Side-chain swaps in a minibinder against a cyanobacterial DUF2808 domain-containing protein

Target sequence: MFNQSLVLAVAASGVMALAPQTAAQAQQCTPLEVVSSNQTSITKTVDVPEGLASLLPGVSTNWDTDFVVPSNANFSQYQAHIVSEDGGSNLDIDMYLKYPDQTADRSYTGQSVVLEPGETLLLEGTARSDSDPYQVNLRIGGLEAEGVTYTATVYGCN

Starting binder, 63 residues: QINWGEYQKDFEETQKKIDKVAKESKTPEELIEKLIKEFGVKDKEELKDNDPVRFILGDLFFN

In silico complex, binder last:
Amino acid sequence: MFNQSLVLAVAASGVMALAPQTAAQAQQCTPLEVVSSNQTSITKTVDVPEGLASLLPGVSTNWDTDFVVPSNANFSQYQAHIVSEDGGSNLDIDMYLKYPDQTADRSYTGQSVVLEPGETLLLEGTARSDSDPYQVNLRIGGLEAEGVTYTATVYGCN
Amino acid sequence: QINWGEYQKDFEETQKKIDKVAKESKTPEELIEKLIKEFGVKDKEELKDNDPVRFILGDLFFN
């Protein structure tokens, strides 16, 4: 009756207060490190062959980023957060969950994606029920996306 | 579900082919004509959903 000395009543009582509180703590996410780095975030500008001719074919692409999944983390879901401060368009985006058996699942694909300035694009991938991925790959690029700058972070969630 | 090693190799080889054609092209129209010839397609529905050409060329090729 402490809290309710005045309530006893009222619809607001003991029933409602508890449910929203539980819902607010449903998901916990941990940022993943970029492969060969101790950073959990990467900023890239989409790189393509200069004009119609490239002298250095190997320099024409920086589209892949791999993120490390810790051993035994048992995340049920993976989230990629992609944002472009200045915005961009014509992005081609794939997200893969890579598994120890050398297979991968494509959890997202999009062509001609538009990022509004400061907009966060959220991608989600669900782990297999009987195996955990060891890496998440983000491929972000395409020839029409040259010069788009974005920041990407990948989370493992439960 | 894909084999990652095979897919990545195919993607890289496709990128190299496109880069080579771009180096040999002087105009956007010439590039598009050569890419149609190199890959033998005019429509992205002719490509598998995960074909590297769909990702790399996007709307540039299929507008």

The site spans strands and neighbouring loops of the target, mixing aromatic side chains (W63, Y96) with charged ones (D92, D94, R106, R139, E144). The binder's N-terminus and helix 1 lie along target Y96, A104, R139 and W63. Its helix 4 and the following loop run from target W63 to E144, while helix 3 reaches target R106 and Q111. Structures and binding outcomes are all computed, not measured. Each trial alters the running best, initially the starting binder.

Trial 1. For the I56L variant, binding to the target probably deteriorates sharply. Binder I56, in helix 4, rests against target W63 and L143 and forms a backbone hydrogen bond with L143. The leucine variant cannot be placed reliably on the target. Leucine is equally large and similarly hydrophobic but branches farther from the backbone, so shape appears to matter here.

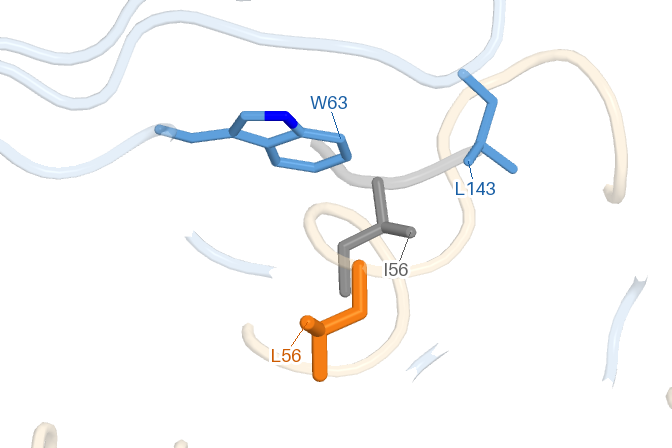
I56L beside target W63 and L143, with the old side chain gray, the new one orange and target residues blue. In every panel, a dashed line is a polar contact in that particular model; the description keeps to bonds found in a majority of the models.

Trial 2. The reading on W4Q is a probable large loss in affinity. At the start of helix 1, binder W4 lies against target Y96, K98, A104 and N137, and its backbone bonds to that of target Q102. With glutamine, no dependable binding geometry emerges. A small polar amide presumably cannot cover the surface that the indole ring buries.

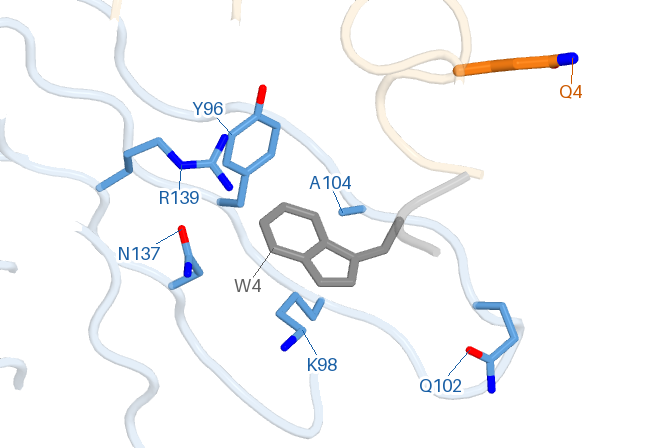
W4Q laid onto the earlier design's pose, near target Y96, K98, A104 and N137.

Trial 3. The interaction made by the P28L, D49K and R54E variant is predicted to lose strength against the running best. Binder position 28, in helix 2, has no lasting target contact either way. In helix 3, K49 gives up the salt bridge and backbone hydrogen bond that D49 makes with target R106, although binder D51 takes over the bridge. In helix 4, E54 loses the backbone hydrogen bond to target Q111 and only grazes Q111 and D92. Hydrogen bonds from binder Y7 to target R139 and binder Q15 to target T61 also disappear. The charge reversals may suit their surroundings poorly, but their effects are not separated.

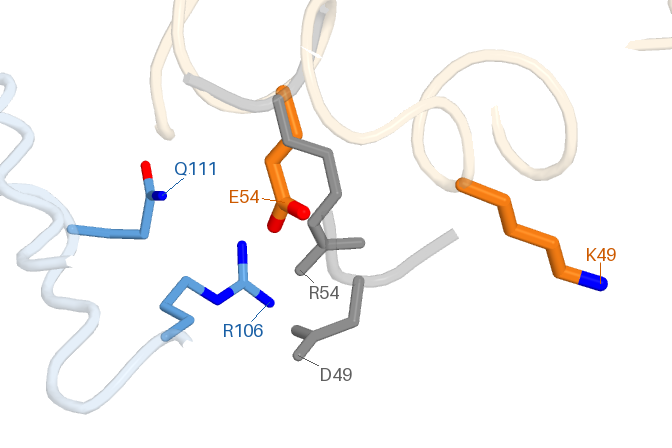
R54E and D49K with target R106 and Q111.

Trial 4. As a result of D59R, much of the predicted affinity is lost. Binder D59, in the loop after helix 4, hydrogen-bonds to target S112 and, through the backbone, to target E144, despite their like charges. Arginine forms a salt bridge with E144 and a hydrogen bond to target N90. However, the binder shifts, and its Q15 and D49 lose their bonds to target T61 and R106. Accommodating the long side chain seems to cost more than the new charge pair returns.

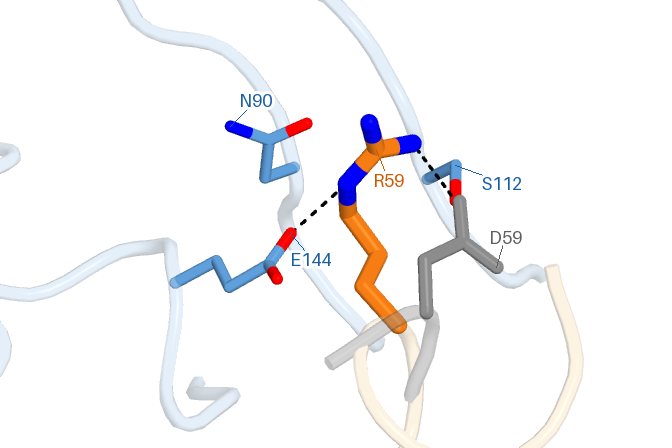
D59R with target N90, S112 and E144.

Trial 5. According to the prediction, the Q8Y variant binds the target far worse than the running best. Binder Q8, in helix 1, hydrogen-bonds to target R139, whereas the tyrosine variant has no well-defined placement. A rigid ring may be too bulky here, or unable to present its hydroxyl where the flexible amide meets the arginine.

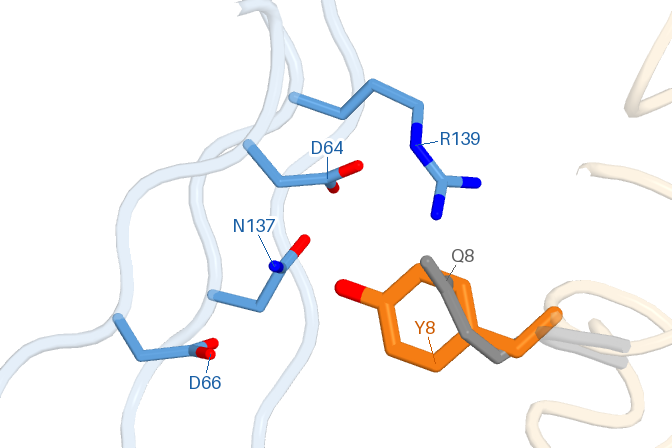
Q8Y laid onto the earlier design's pose, near target D64, D66, N137 and R139.

Trial 6. For the F55Y variant, binding probably weakens greatly. Binder F55, in helix 4, nestles among target W63, D92, I93, D94, R139, I140 and G141. Adding just a hydroxyl leaves the complex without a credible arrangement. This suggests a close-fitting pocket with no room or suitable partner for a polar group at the ring's tip.

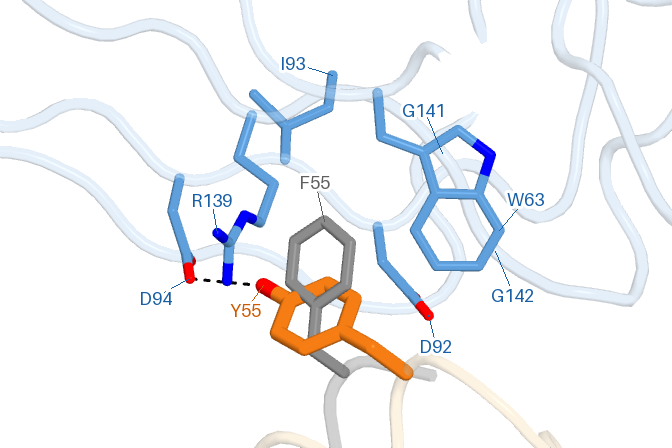
F55Y among target W63, D92, I93, D94 and R139.

Trial 7. The assessment of F11D is a probable steep fall in affinity. Binder F11, in helix 1, leans on target W63 and R139, and the aspartate variant finds no convincing position on the target. Although aspartate could in principle pair with arginine, this spot appears to need a broad nonpolar face against the indole and guanidinium groups.

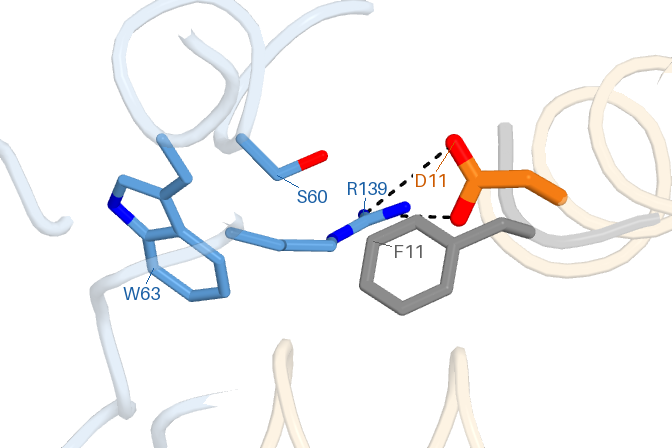
F11D with target S60, W63 and R139.

Trial 8. The interaction made by the W4R variant is modelled as much weaker than that of the running best. The tryptophan's packing against target Y96, K98, A104 and N137 gives way to an unresolved binding mode. Arginine would bring positive charge near target K98, but neutral glutamine fares badly too, so the missing aromatic ring is the likelier common cause.

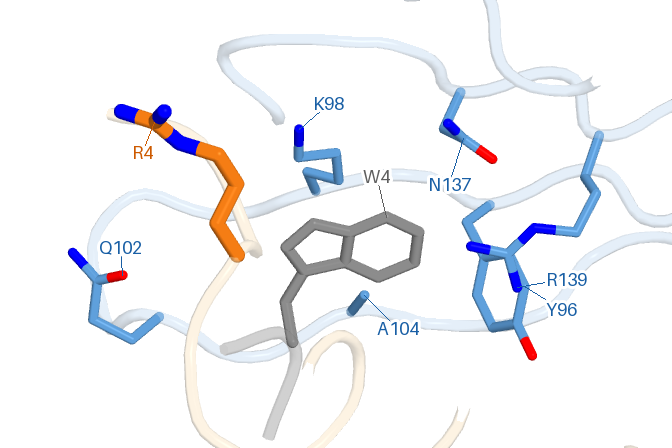
W4R laid onto the earlier design's pose, near target Y96, K98, N137 and R139.

Trial 9. As a result of K48R, predicted affinity is gained. Neither residue at this helix 3 position holds a persistent target contact. Elsewhere, target R106 exchanges its bonds to binder D49 for a salt bridge with binder D51 and a hydrogen bond with binder Y7. Binder D51 also approaches the like-charged target D94, and binder I2 stops packing against target A104. The effect may be indirect, and the contacts do not clearly explain it. K48R enters the running best.

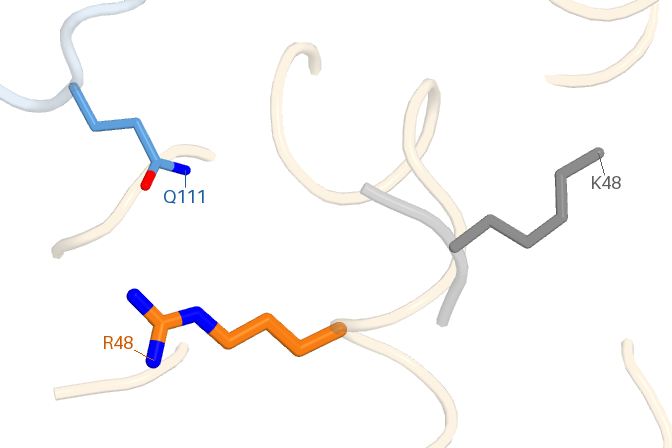
K48R near target Q111, with the old binder laid onto the new pose.

Trial 10. According to the prediction, the variant with Q8F, K16A and D59E binds far worse than the running best. Beforehand, binder Q8 hydrogen-bonds to target R139, K16 in helix 1 has no regular partner, and D59 touches target Q111. Afterwards, the binder's placement is too uncertain to assign contacts. Another ring at position 8 recalls trial 5, but no individual swap can be blamed.

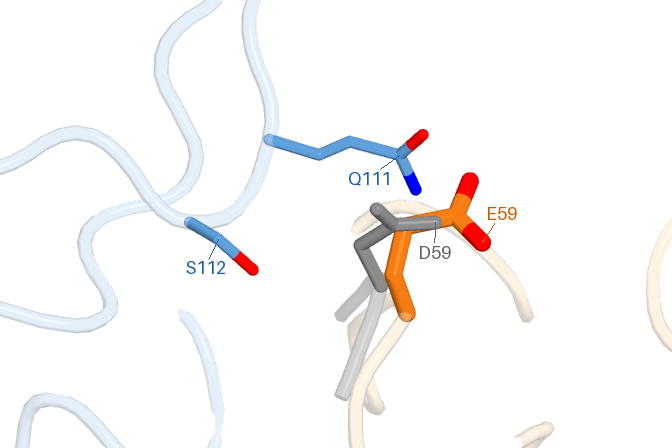
D59E laid onto the earlier design's pose, near target Q111 and S112.

Trial 11. For the N3L, Y7L and L60Y variant, binding probably deteriorates severely. Near the binder's N-terminus, L3 packs against target Q102, which N3 only brushes. In the final loop, Y60 keeps contact with target E144 and adds a backbone hydrogen bond. L7 still touches target Y96 but lacks the tyrosine's hydrogen bonds to Y96 and R106. Binder I2, I56 and D59 also lose packing against target Y96, W63 and Q111, respectively. Removing the Y7 hydroxyl is a plausible cause, though it is not tested alone.

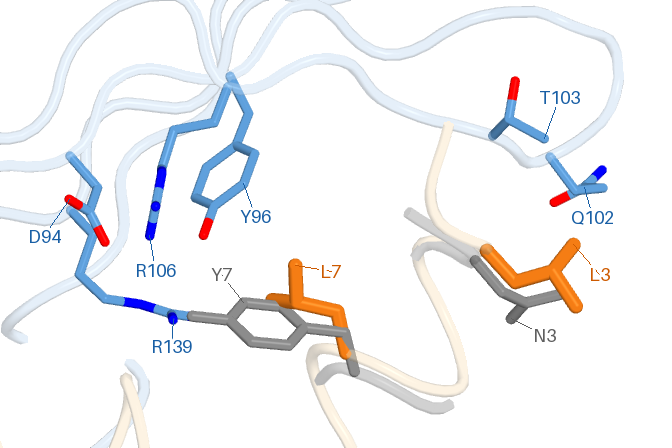
Y7L and N3L with target Y96, Q102, R106 and R139.

Trial 12. The reading on K23F is a probable gain in affinity. Late in helix 1, binder K23 touches target G51, and phenylalanine extends that contact to target L52. A nonpolar ring likely suits this glycine and leucine patch better than a charged side chain. Binder K16 also gains hydrogen bonds to the target backbone at S54 and V59, and binder R48 gains one to target Q111, which binder D59 stops touching. K23F joins K48R in the running best.

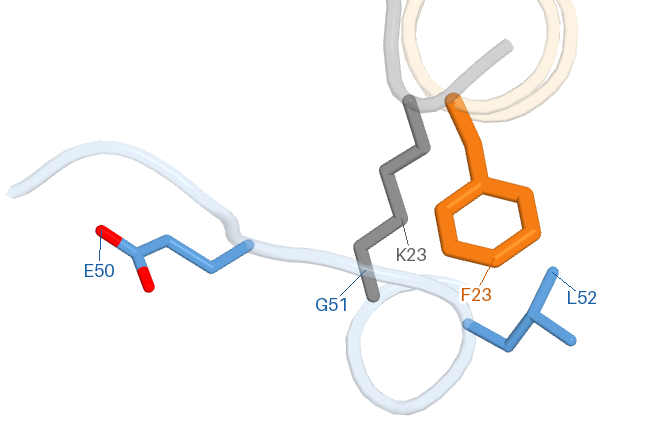
K23F with target E50, G51 and L52.

Trial 13. The interaction made by the Q15Y variant is expected to keep roughly the strength of the running best. Midway along helix 1, binder Q15 contacts target W63. Tyrosine retains this, adds packing against target T61 and hydrogen-bonds to the backbone of target P49. Binder D19 gains a bond to the backbone of target G51, but binder F23 leaves G51 and binder K16 loses its bonds to the target backbone. These changes may cancel, and the swap is not retained here.

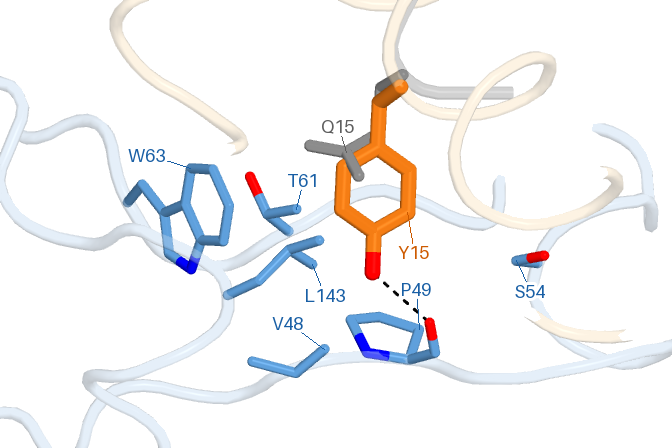
Q15Y with target P49, T61 and W63.

Trial 14. As a result of F55M, predicted affinity drops heavily. Binder F55 fills the pocket bordered by target W63, I93 and R139, whereas methionine yields no trustworthy bound structure. Methionine is hydrophobic but flexible and lacks a flat face. Together with F55Y, this points to a requirement for the phenyl ring's particular shape.

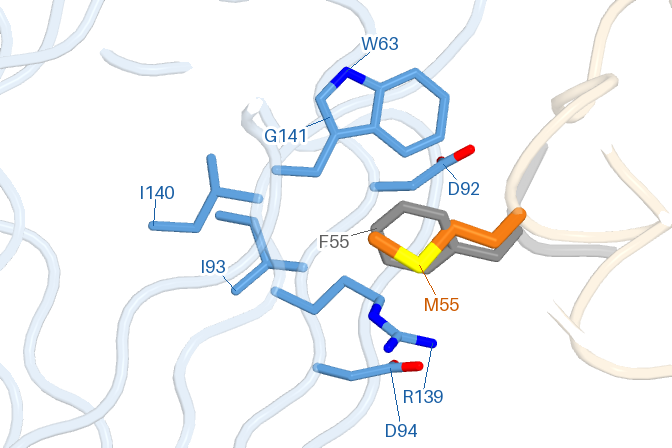
F55M among target W63, I93, R139, I140 and G141.

Trial 15. According to the prediction, the D19Q variant binds about as well as the running best. Binder D19, in helix 1, packs against target P49 and S54 and hydrogen-bonds to S54. Glutamine bonds to the backbone of P49 instead. Binder K16 gains a bond to the backbone of target L56, while binder D59 loses contact with target N90. One polar contact seems to substitute for another, and the running best is unchanged.

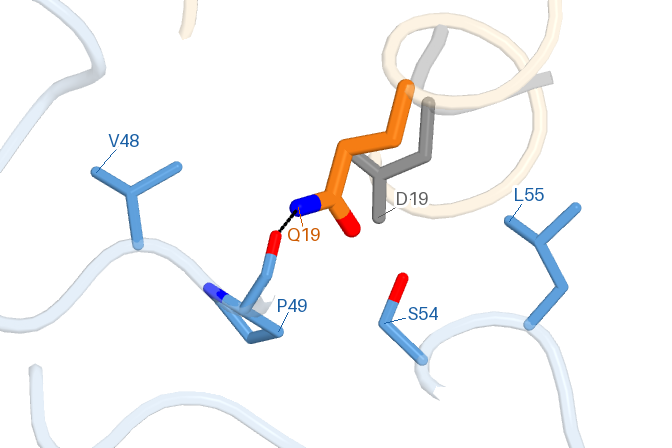
D19Q with target V48, P49, S54 and L55.

Trial 16. For the G58K variant, binding probably deteriorates sharply. Binder G58, just after helix 4, sits lightly against target D92 and Q111. Despite the nearby acid, the lysine variant does not settle into a reliable position. There may be no room for a long side chain, or the loop may need backbone angles that favor glycine.

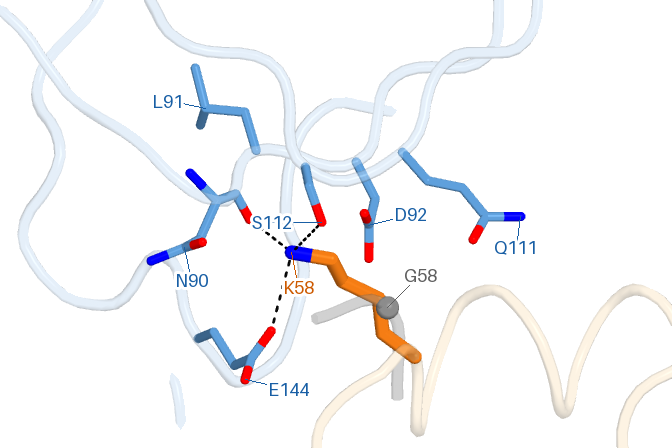
G58K near target N90, D92, Q111 and E144.

Trial 17. The assessment of Q15Y, D19Q and V21T together is a probable gain in affinity. Binder Y15 adds target T61 to the W63 contact that Q15 makes. Binder Q19 gives up the aspartate's hydrogen bond to target S54 but packs against E50 and S54, and both new residues bond to the backbone of target P49. Position 21, also in helix 1, has no stable target contact with either side chain. Binder Q1 gains a hydrogen bond to target T103, while binder R48 loses its bond to target Q111 and binder D59 its contact with target N90. Q15Y and D19Q each make little difference alone, so the benefit could come from their pairing, from V21T, or from all three. All are carried forward.

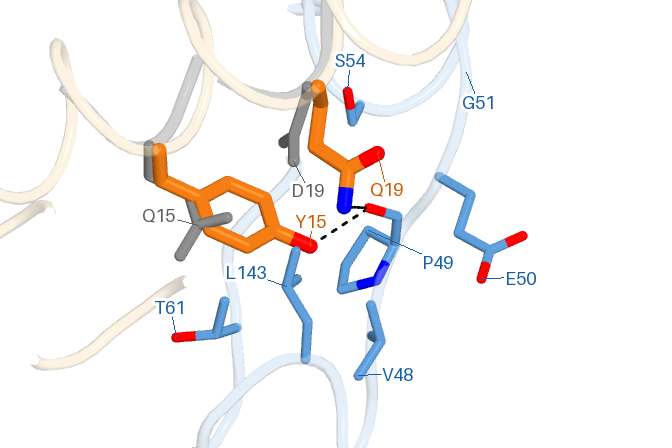
D19Q and Q15Y with target P49, E50, S54 and T61.

Trial 18. The interaction made by the D59N variant is predicted to stay near the strength of the running best. Binder D59 hydrogen-bonds to target S112, whereas asparagine only skims target D92, Q111 and S112. Neither that bond nor the negative charge seems essential, which suggests that arginine's length or positive charge is the difficulty in trial 4. The running best keeps D59.

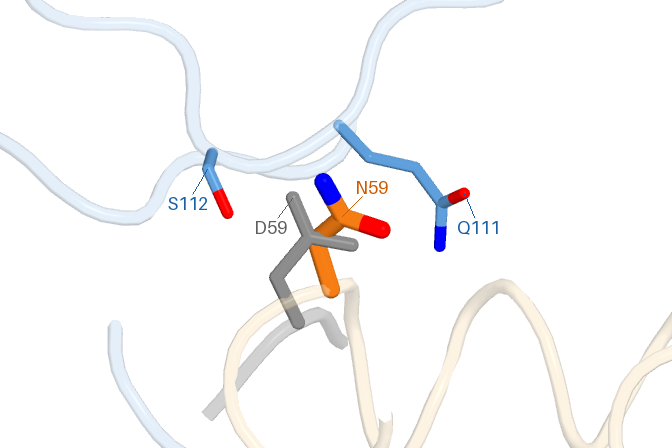
D59N with target Q111 and S112.

Trial 19. As a result of F55L, a large share of the predicted affinity is lost. The phenyl ring's contacts with target W63, R139 and the strand from D92 to D94 have no dependable counterpart, because the variant's placement is uncertain. Like methionine, leucine supplies hydrophobicity without a flat ring, and apparently cannot fill the pocket in the same way.

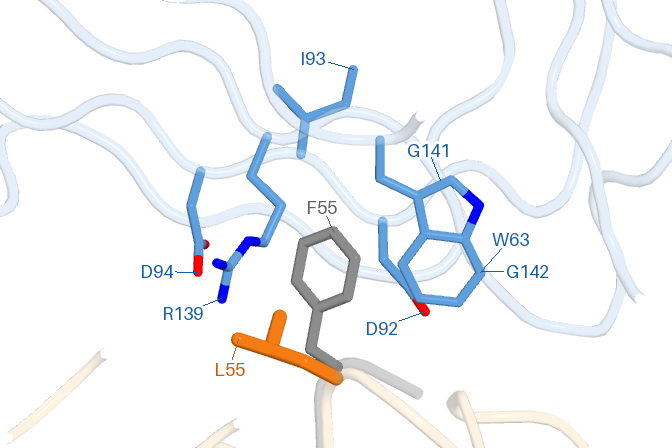
F55L among target W63, D92, I93, D94 and R139.

The best design overall comes from trial 17. It carries Q15Y, D19Q, V21T, K23F and K48R, and is predicted to bind far better than the starting binder, with a confidently modelled interface.

Final binder: QINWGEYQKDFEETYKKIQKTAFESKTPEELIEKLIKEFGVKDKEELRDNDPVRFILGDLFFN

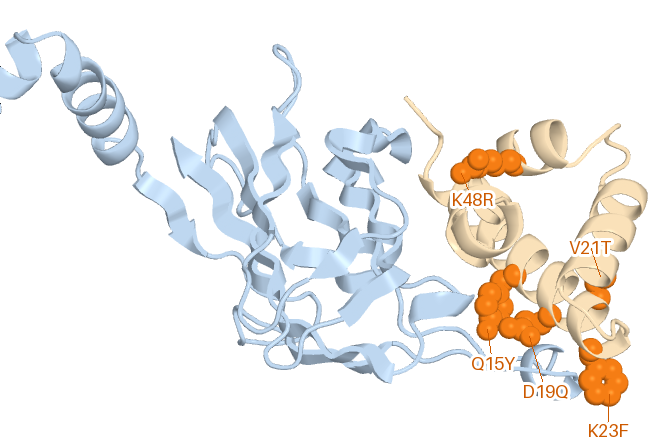
The whole final complex, with the target pale blue, the binder pale orange and side chains that differ from the start as orange spheres.

The predictions favor a closely fitted hydrophobic core. Binder position 55 needs phenylalanine between target W63, I93 and R139, with tyrosine, methionine and leucine all disfavored. Isoleucine at 56 and phenylalanine at 11 also cover target W63, and tryptophan at 4 covers target Y96 and A104. Around this core, the models prefer glutamine at 8 toward target R139, glycine at 58 and, less certainly, tyrosine at 7.

Predicted gains come at the margins: phenylalanine at 23 against target G51 and L52, arginine at 48 without a clear direct contact, and Y15 and Q19 near target P49 when combined with T21. Position 59 accepts either aspartate or asparagine. The predictions advise against reshaping the core side chains, placing a ring at 8, or introducing long, positively charged side chains at 58 or 59, even where a nearby target acid offers a salt bridge.